A minibinder against diadenosine hexaphosphate hydrolase

The target was diadenosine hexaphosphate hydrolase from Bacillota.

Target sequence: MAELVRNCAGGAVFSGDEVFLLKNDKGEWIMPKGVIRDRGDAGDVALRRVEAEAGIEAEIVAPAGKTSYEFYSQTRRKQVLNRIQWFAMRAKSRRYRIAFEQGFLNGDFFPFDVAAKLITHDQDREILKSARELLHGN

Starting binder: DLEILRRILRRLAVVLRDFLRRLAEVAKLAKKIGKSKSGKEAIKEKTKRVYRDFPDDVKDNIDDVLQPTRKPVTSGEDWEKAAKKQ

Every structure and binding outcome here was computed rather than measured.

The first step was R10H+K59R. The binder's R10 lay against target E101, and its K59 against target T75 and R76. Predicted affinity stood about level with that of the starting binder, which remained the working design. H10 only grazed target residues 100 to 103, while R59 kept the lysine's partners, as might be expected of another long, positive side chain.

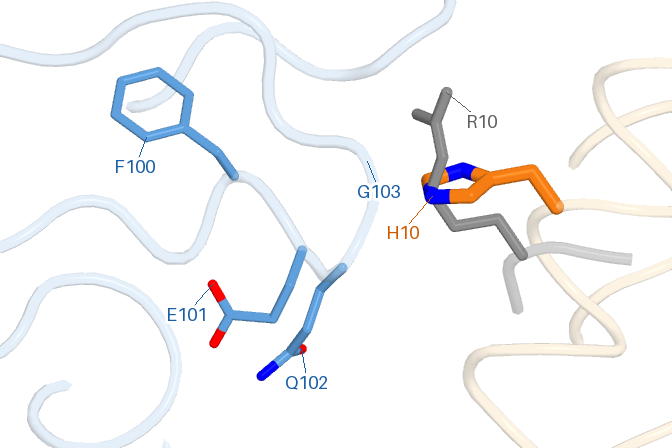
R10H beside target F100, E101, Q102 and G103, with the old side chain gray, the new one orange and target residues blue. The close-ups each come from a single predicted structure, whose polar contacts are dashed; the text follows the consensus of the predictions, so the two can differ.

In D53N+P68L, the binder's D53 had rested on target R37, and its P68 on target F71 and Y72. The variant was predicted to be better able to bind and became the working design. N53 stayed against R37 and added a hydrogen bond to target D38, while L68 made no lasting contact. An amide can donate a hydrogen bond to a carboxylate that aspartate would repel, a plausible benefit, although neither swap was tested alone.

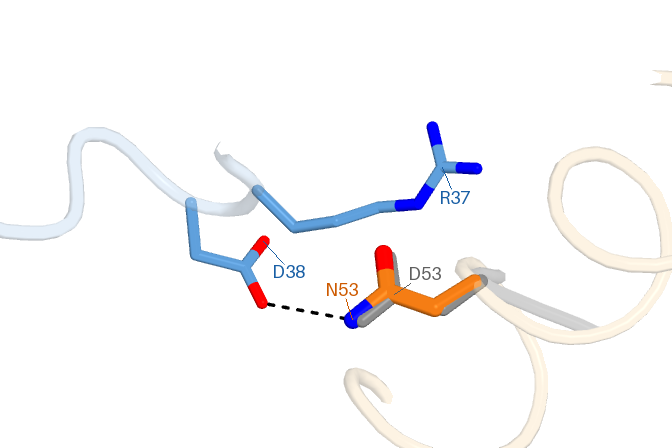
D53N with target R37 and D38.

Next came R10I+K59H+D60A+D63Y. Binder R10 touched target E101 and Q102, and K59 touched T75 and R76. Binder D60 formed salt bridges with target R6, R37 and R76, while D63 paired with R76 and hydrogen-bonded along S73 to T75. Predicted engagement was severely impaired, and no reliable binding arrangement emerged. Removing two carboxylates from this arginine-rich surface was a likely cause.

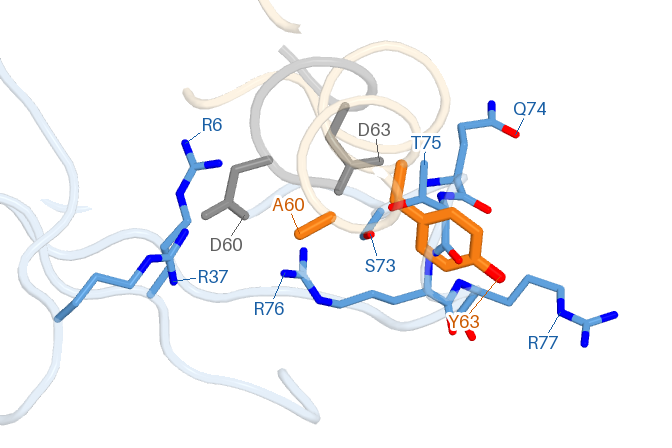
D63Y and D60A laid onto the earlier design's pose, near target R6, R37 and S73 to R77.

R10V+V14A+K59Q+T74G changed the binder's contacts with target E101 and Q102 (R10), Q102 (V14), and T75 and R76 (K59); binder T74 had no steady partner. Modelling indicated a stronger interface, and this became the working design. Q59 hydrogen-bonded to the backbone of target T75, A14 still met Q102, and binder R17 now reached the backbone of E101. Removing a positive charge beside target R76 or trimming the first helix may have helped, but the credit could not be divided.

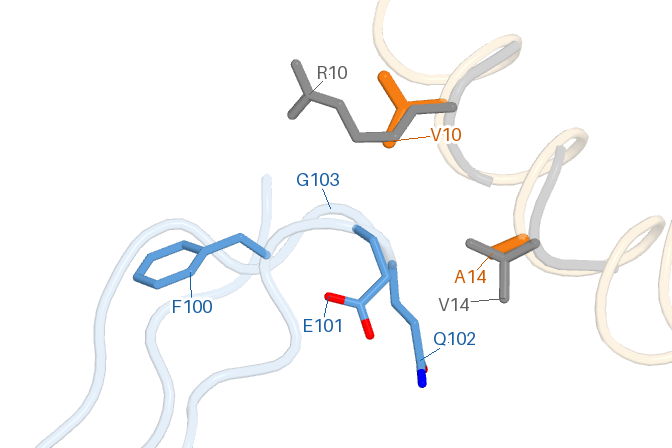
R10V and V14A with target F100 to G103.

In D56N+D60E+V73I+A82F, binder D56 had paired with target R76, and D60 with all three arginines. Binder V73 joined target S68 backbone to backbone and nestled against Y69, E70 and L81; A82 had no partner. Bearing these swaps, the binder was predicted to bind far less strongly. It shifted on the target, E60 kept only R6, and I73 lost its contacts. Even conservative swaps, it seemed, could together upset the fit.

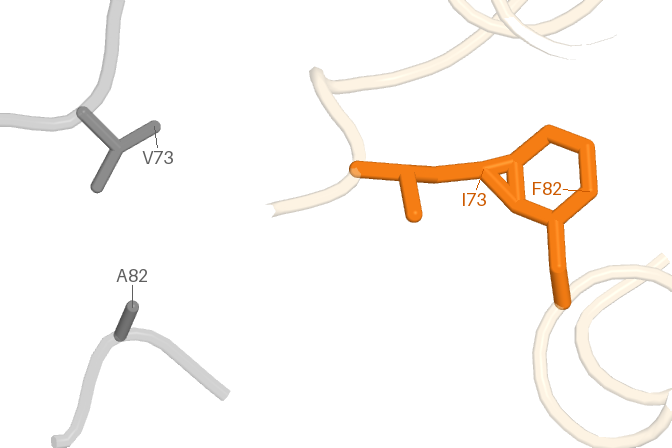
V73I and A82F, with the old binder laid onto the new pose and no target residue near enough to draw.

A13G+Q67Y altered binder A13, which had no steady contact, and Q67, which lay on target F71. The variant was predicted to bind much like the working design and was not kept. Y67 retained F71 and added packing and a backbone hydrogen bond with target K26. There was apparently room for a ring, though no evident reward.

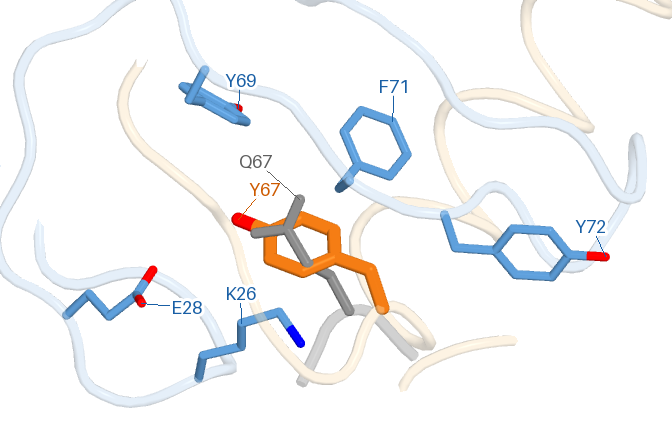
Q67Y among target K26, E28, Y69, F71 and Y72.

Q67Y+V73F combined that swap beside target F71 with replacement of the valine lying along target S68 to E70. Predicted affinity fell far below that of the working design, and the binder could not be placed with confidence. Since Y67 had just been tolerated, F73 was the likely cause, perhaps because its ring disturbed the backbone pairing.

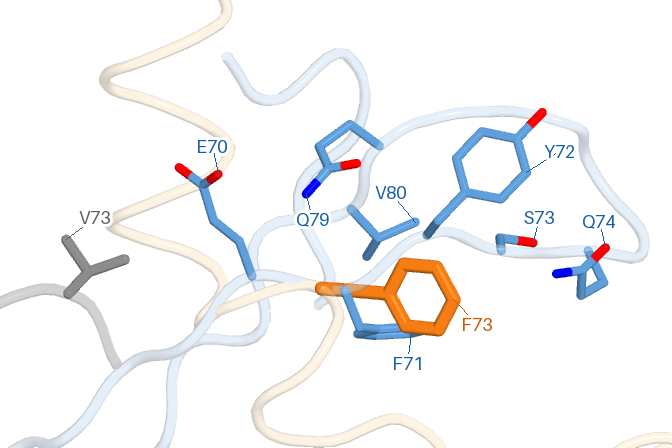
V73F laid onto the earlier design's pose, near target E70 to Q74, Q79 and V80.

In I62L+W79F, binder I62 had touched target T75, and W79 had lain against target K66 and R83. The swaps were expected to leave the binder about as able to bind, and the working design stood. L62 kept T75, whereas F79 lost both partners, suggesting that the tryptophan's contacts were dispensable.

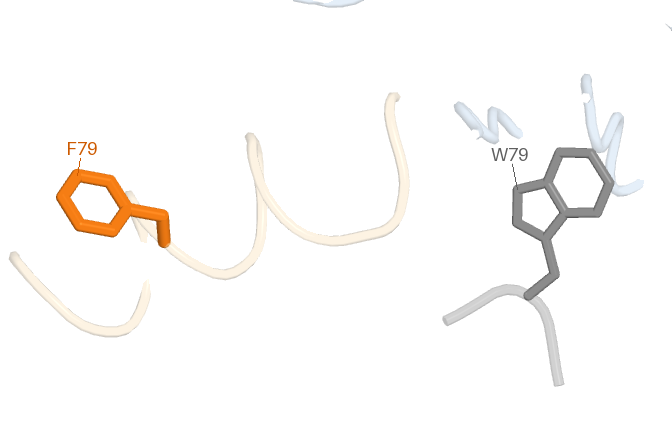
W79F, with the old binder laid onto the new pose and no target residue near enough to draw.

The following step was N53S+D56N+D63S+A83V. Binder N53 touched target R37 and D38, D56 and D63 both paired with target R76, D63 also bonded along S73 to T75, and A83 brushed target L81. Predicted engagement was roughly preserved, and the swaps were not adopted. S53 made only faint contact, but N56 hydrogen-bonded to R76 and S63 to S73, and binder Q59 gained a bond to R76. Neutral polar groups could apparently stand in for these two charges, at least with D60 present.

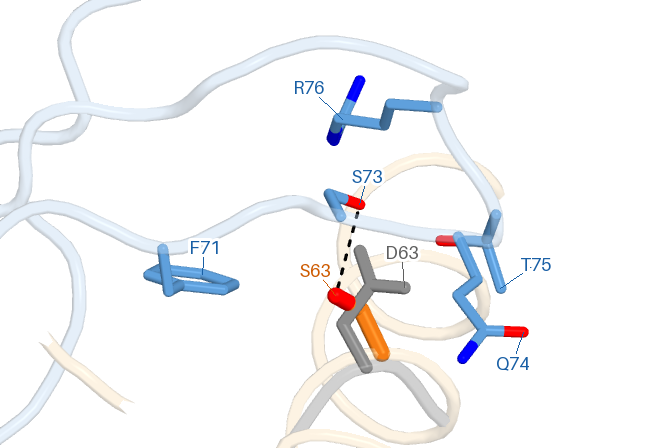
D63S with target F71 and S73 to R76.

R49E+D60P+D63P+P72R replaced binder R49, which lay on target D38, the two aspartates facing the target's arginines, and P72, which touched target Q123. Modelling gave a much weaker interface with no dependable geometry. Prolines probably distorted the second helix as well as removing its salt bridges, and E49 may have been repelled by D38.

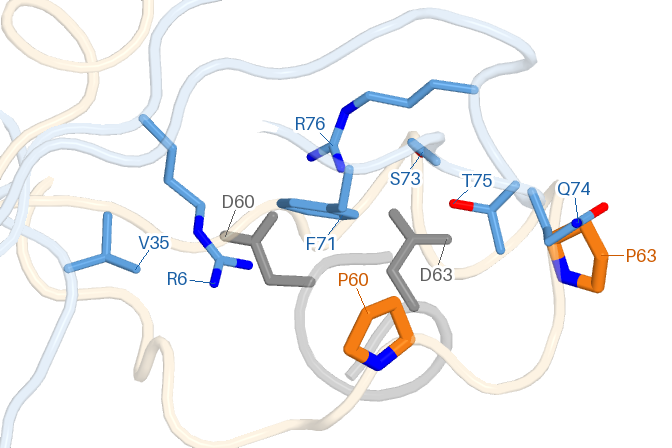
D63P and D60P laid onto the earlier design's pose, near target R6, V35, F71 and S73 to R76.

In R7L+R11K+I33K+V73F, binder R7 and R11 had both held target D25, I33 had no partner, and V73 lay along the target strand at S68. With these swaps, binding was predicted to be far weaker. K11 kept the salt bridge, but L7 and F73 made no steady contact, and binder R70 and P72 lost interactions with target Q123. This again suggested that a ring at 73 dislodged the loop, though L7 may have contributed.

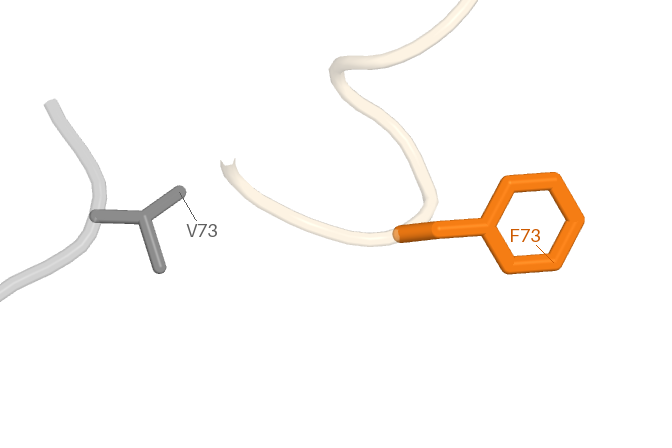
V73F, with the old binder laid onto the new pose and no target residue near enough to draw.

A14L+R52L+D63N+L66E altered the binder's contacts with target Q102 (A14), D38 (R52), S73 to R76 (D63) and Q74 (L66). The variant was predicted to be a much weaker binder, with no trustworthy placement. Because serine had been accepted at 63, losing that charge was unlikely to be the whole explanation. The loss of R52's salt bridge may have mattered, but the cause remained unresolved.

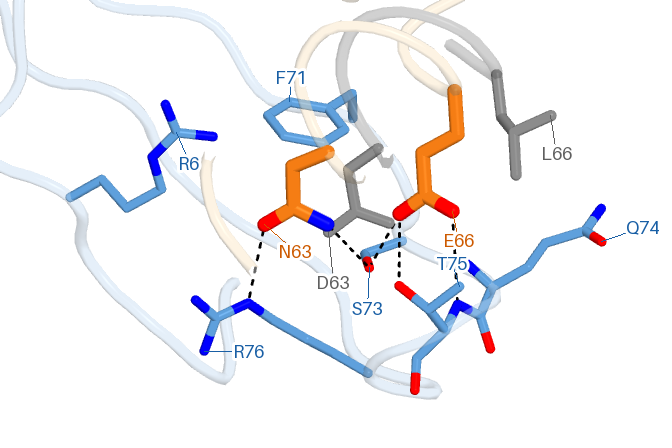
D63N and L66E near target R6, F71 and S73 to R76.

In D60L+R70H+W79I+A83W, binder D60 had bridged the three arginines, and R70 had packed against target Y69 and hydrogen-bonded to H121 and Q123. Binder W79 touched target K66 and R83, and A83 brushed L81. Predicted affinity stood far below that of the working design. L60 and H70 retained only packing contacts, while W83 spread over target K66 and R83 to Q85. The added surface apparently could not repay the lost salt bridges and hydrogen bonds.

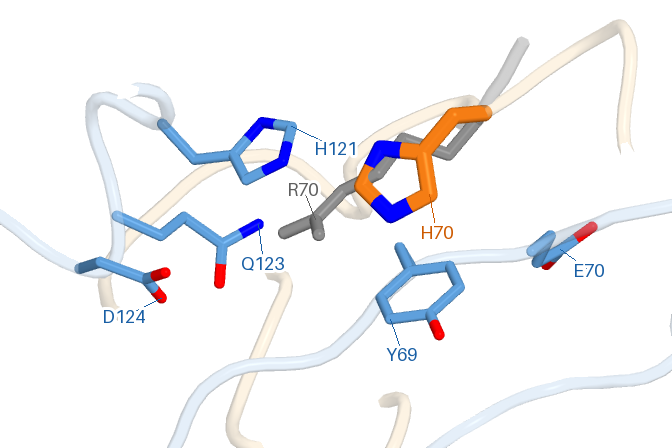
R70H with target Y69, E70, H121, Q123 and D124.

R7K+N53Q+D63K+K85R changed the binder's partners for target D25 (R7), R37 and D38 (N53), and S73 to R76 (D63); binder K85 had no steady contact. The swaps were expected to leave the binder far less able to bind, and no convincing complex formed. A long, positive side chain at 63, facing target R76, was the most obvious suspect.

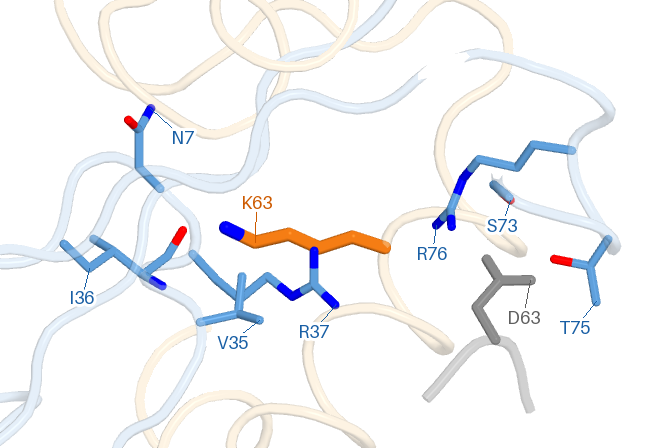
D63K laid onto the earlier design's pose, near target N7, V35 to R37, S73, T75 and R76.

In Q59N+V65Y, binder Q59 had bonded to the backbone of target T75 and touched R76, while V65 barely reached target D25 and K26. Predicted engagement was about the same, and the working design was retained. The shorter N59 kept only packing against T75, and Y65 settled against D25 and K26. The changes may have offset each other, or neither mattered much.

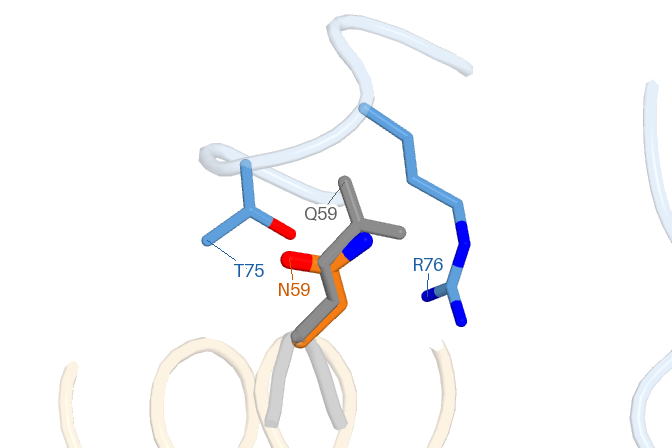
Q59N with target T75 and R76.

I62V+P72A shortened two binder residues, I62 against target T75 and P72 against target Q123. Modelling indicated a greatly weakened interface and gave no reliable placement. The modest contacts involved did not explain so large a loss. Proline may have held the loop in shape for backbone pairing, although V62 could not be excluded.

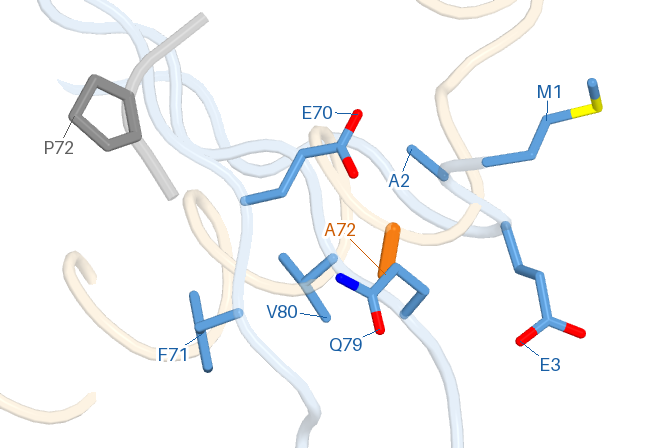
P72A laid onto the earlier design's pose, near target M1 to E3, E70, F71, Q79 and V80.

The best design overall therefore carried D53N+P68L and R10V+V14A+K59Q+T74G. It was predicted to bind better than the starting binder, with a confidently modelled interface.

Final binder: DLEILRRILVRLAAVLRDFLRRLAEVAKLAKKIGKSKSGKEAIKEKTKRVYRNFPDDVQDNIDDVLQLTRKPVGSGEDWEKAAKKQ

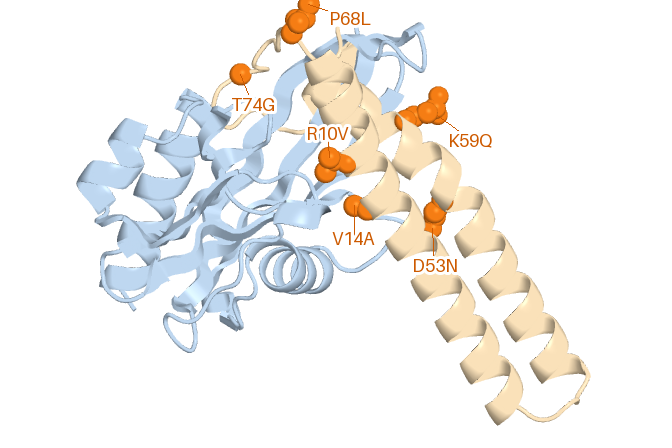
The final complex, with the target pale blue, the binder pale orange and side chains that differ from the start as orange spheres.

For this target, the predictions favored an acidic face on the binder's second helix, centred on D60 among target R6, R37 and R76 and supported by D57 and D64. Every variant that replaced D60 fared much worse, though each carried other swaps. Binder position 63 accepted aspartate or serine, small hydrogen-bonding groups for the target's S73 loop, and 56 accepted aspartate or asparagine. The best design also had neutral amides at 53 and 59, small side chains at 10 and 14, and arginines at 7 and 11 for target D25 and at 52 for target D38.

The predictions also favored preserving the binder's loop from 70 to 73, with arginine reaching target H121 and Q123, proline at 72, and valine at 73 to sustain backbone pairing along target S68 to E70. They argued against extra bulk at 73, prolines within the second helix, and large or positive side chains at 63. Aromatic rings added at binder positions 65, 67 and 83 made new contacts, but none of those variants improved predicted binding.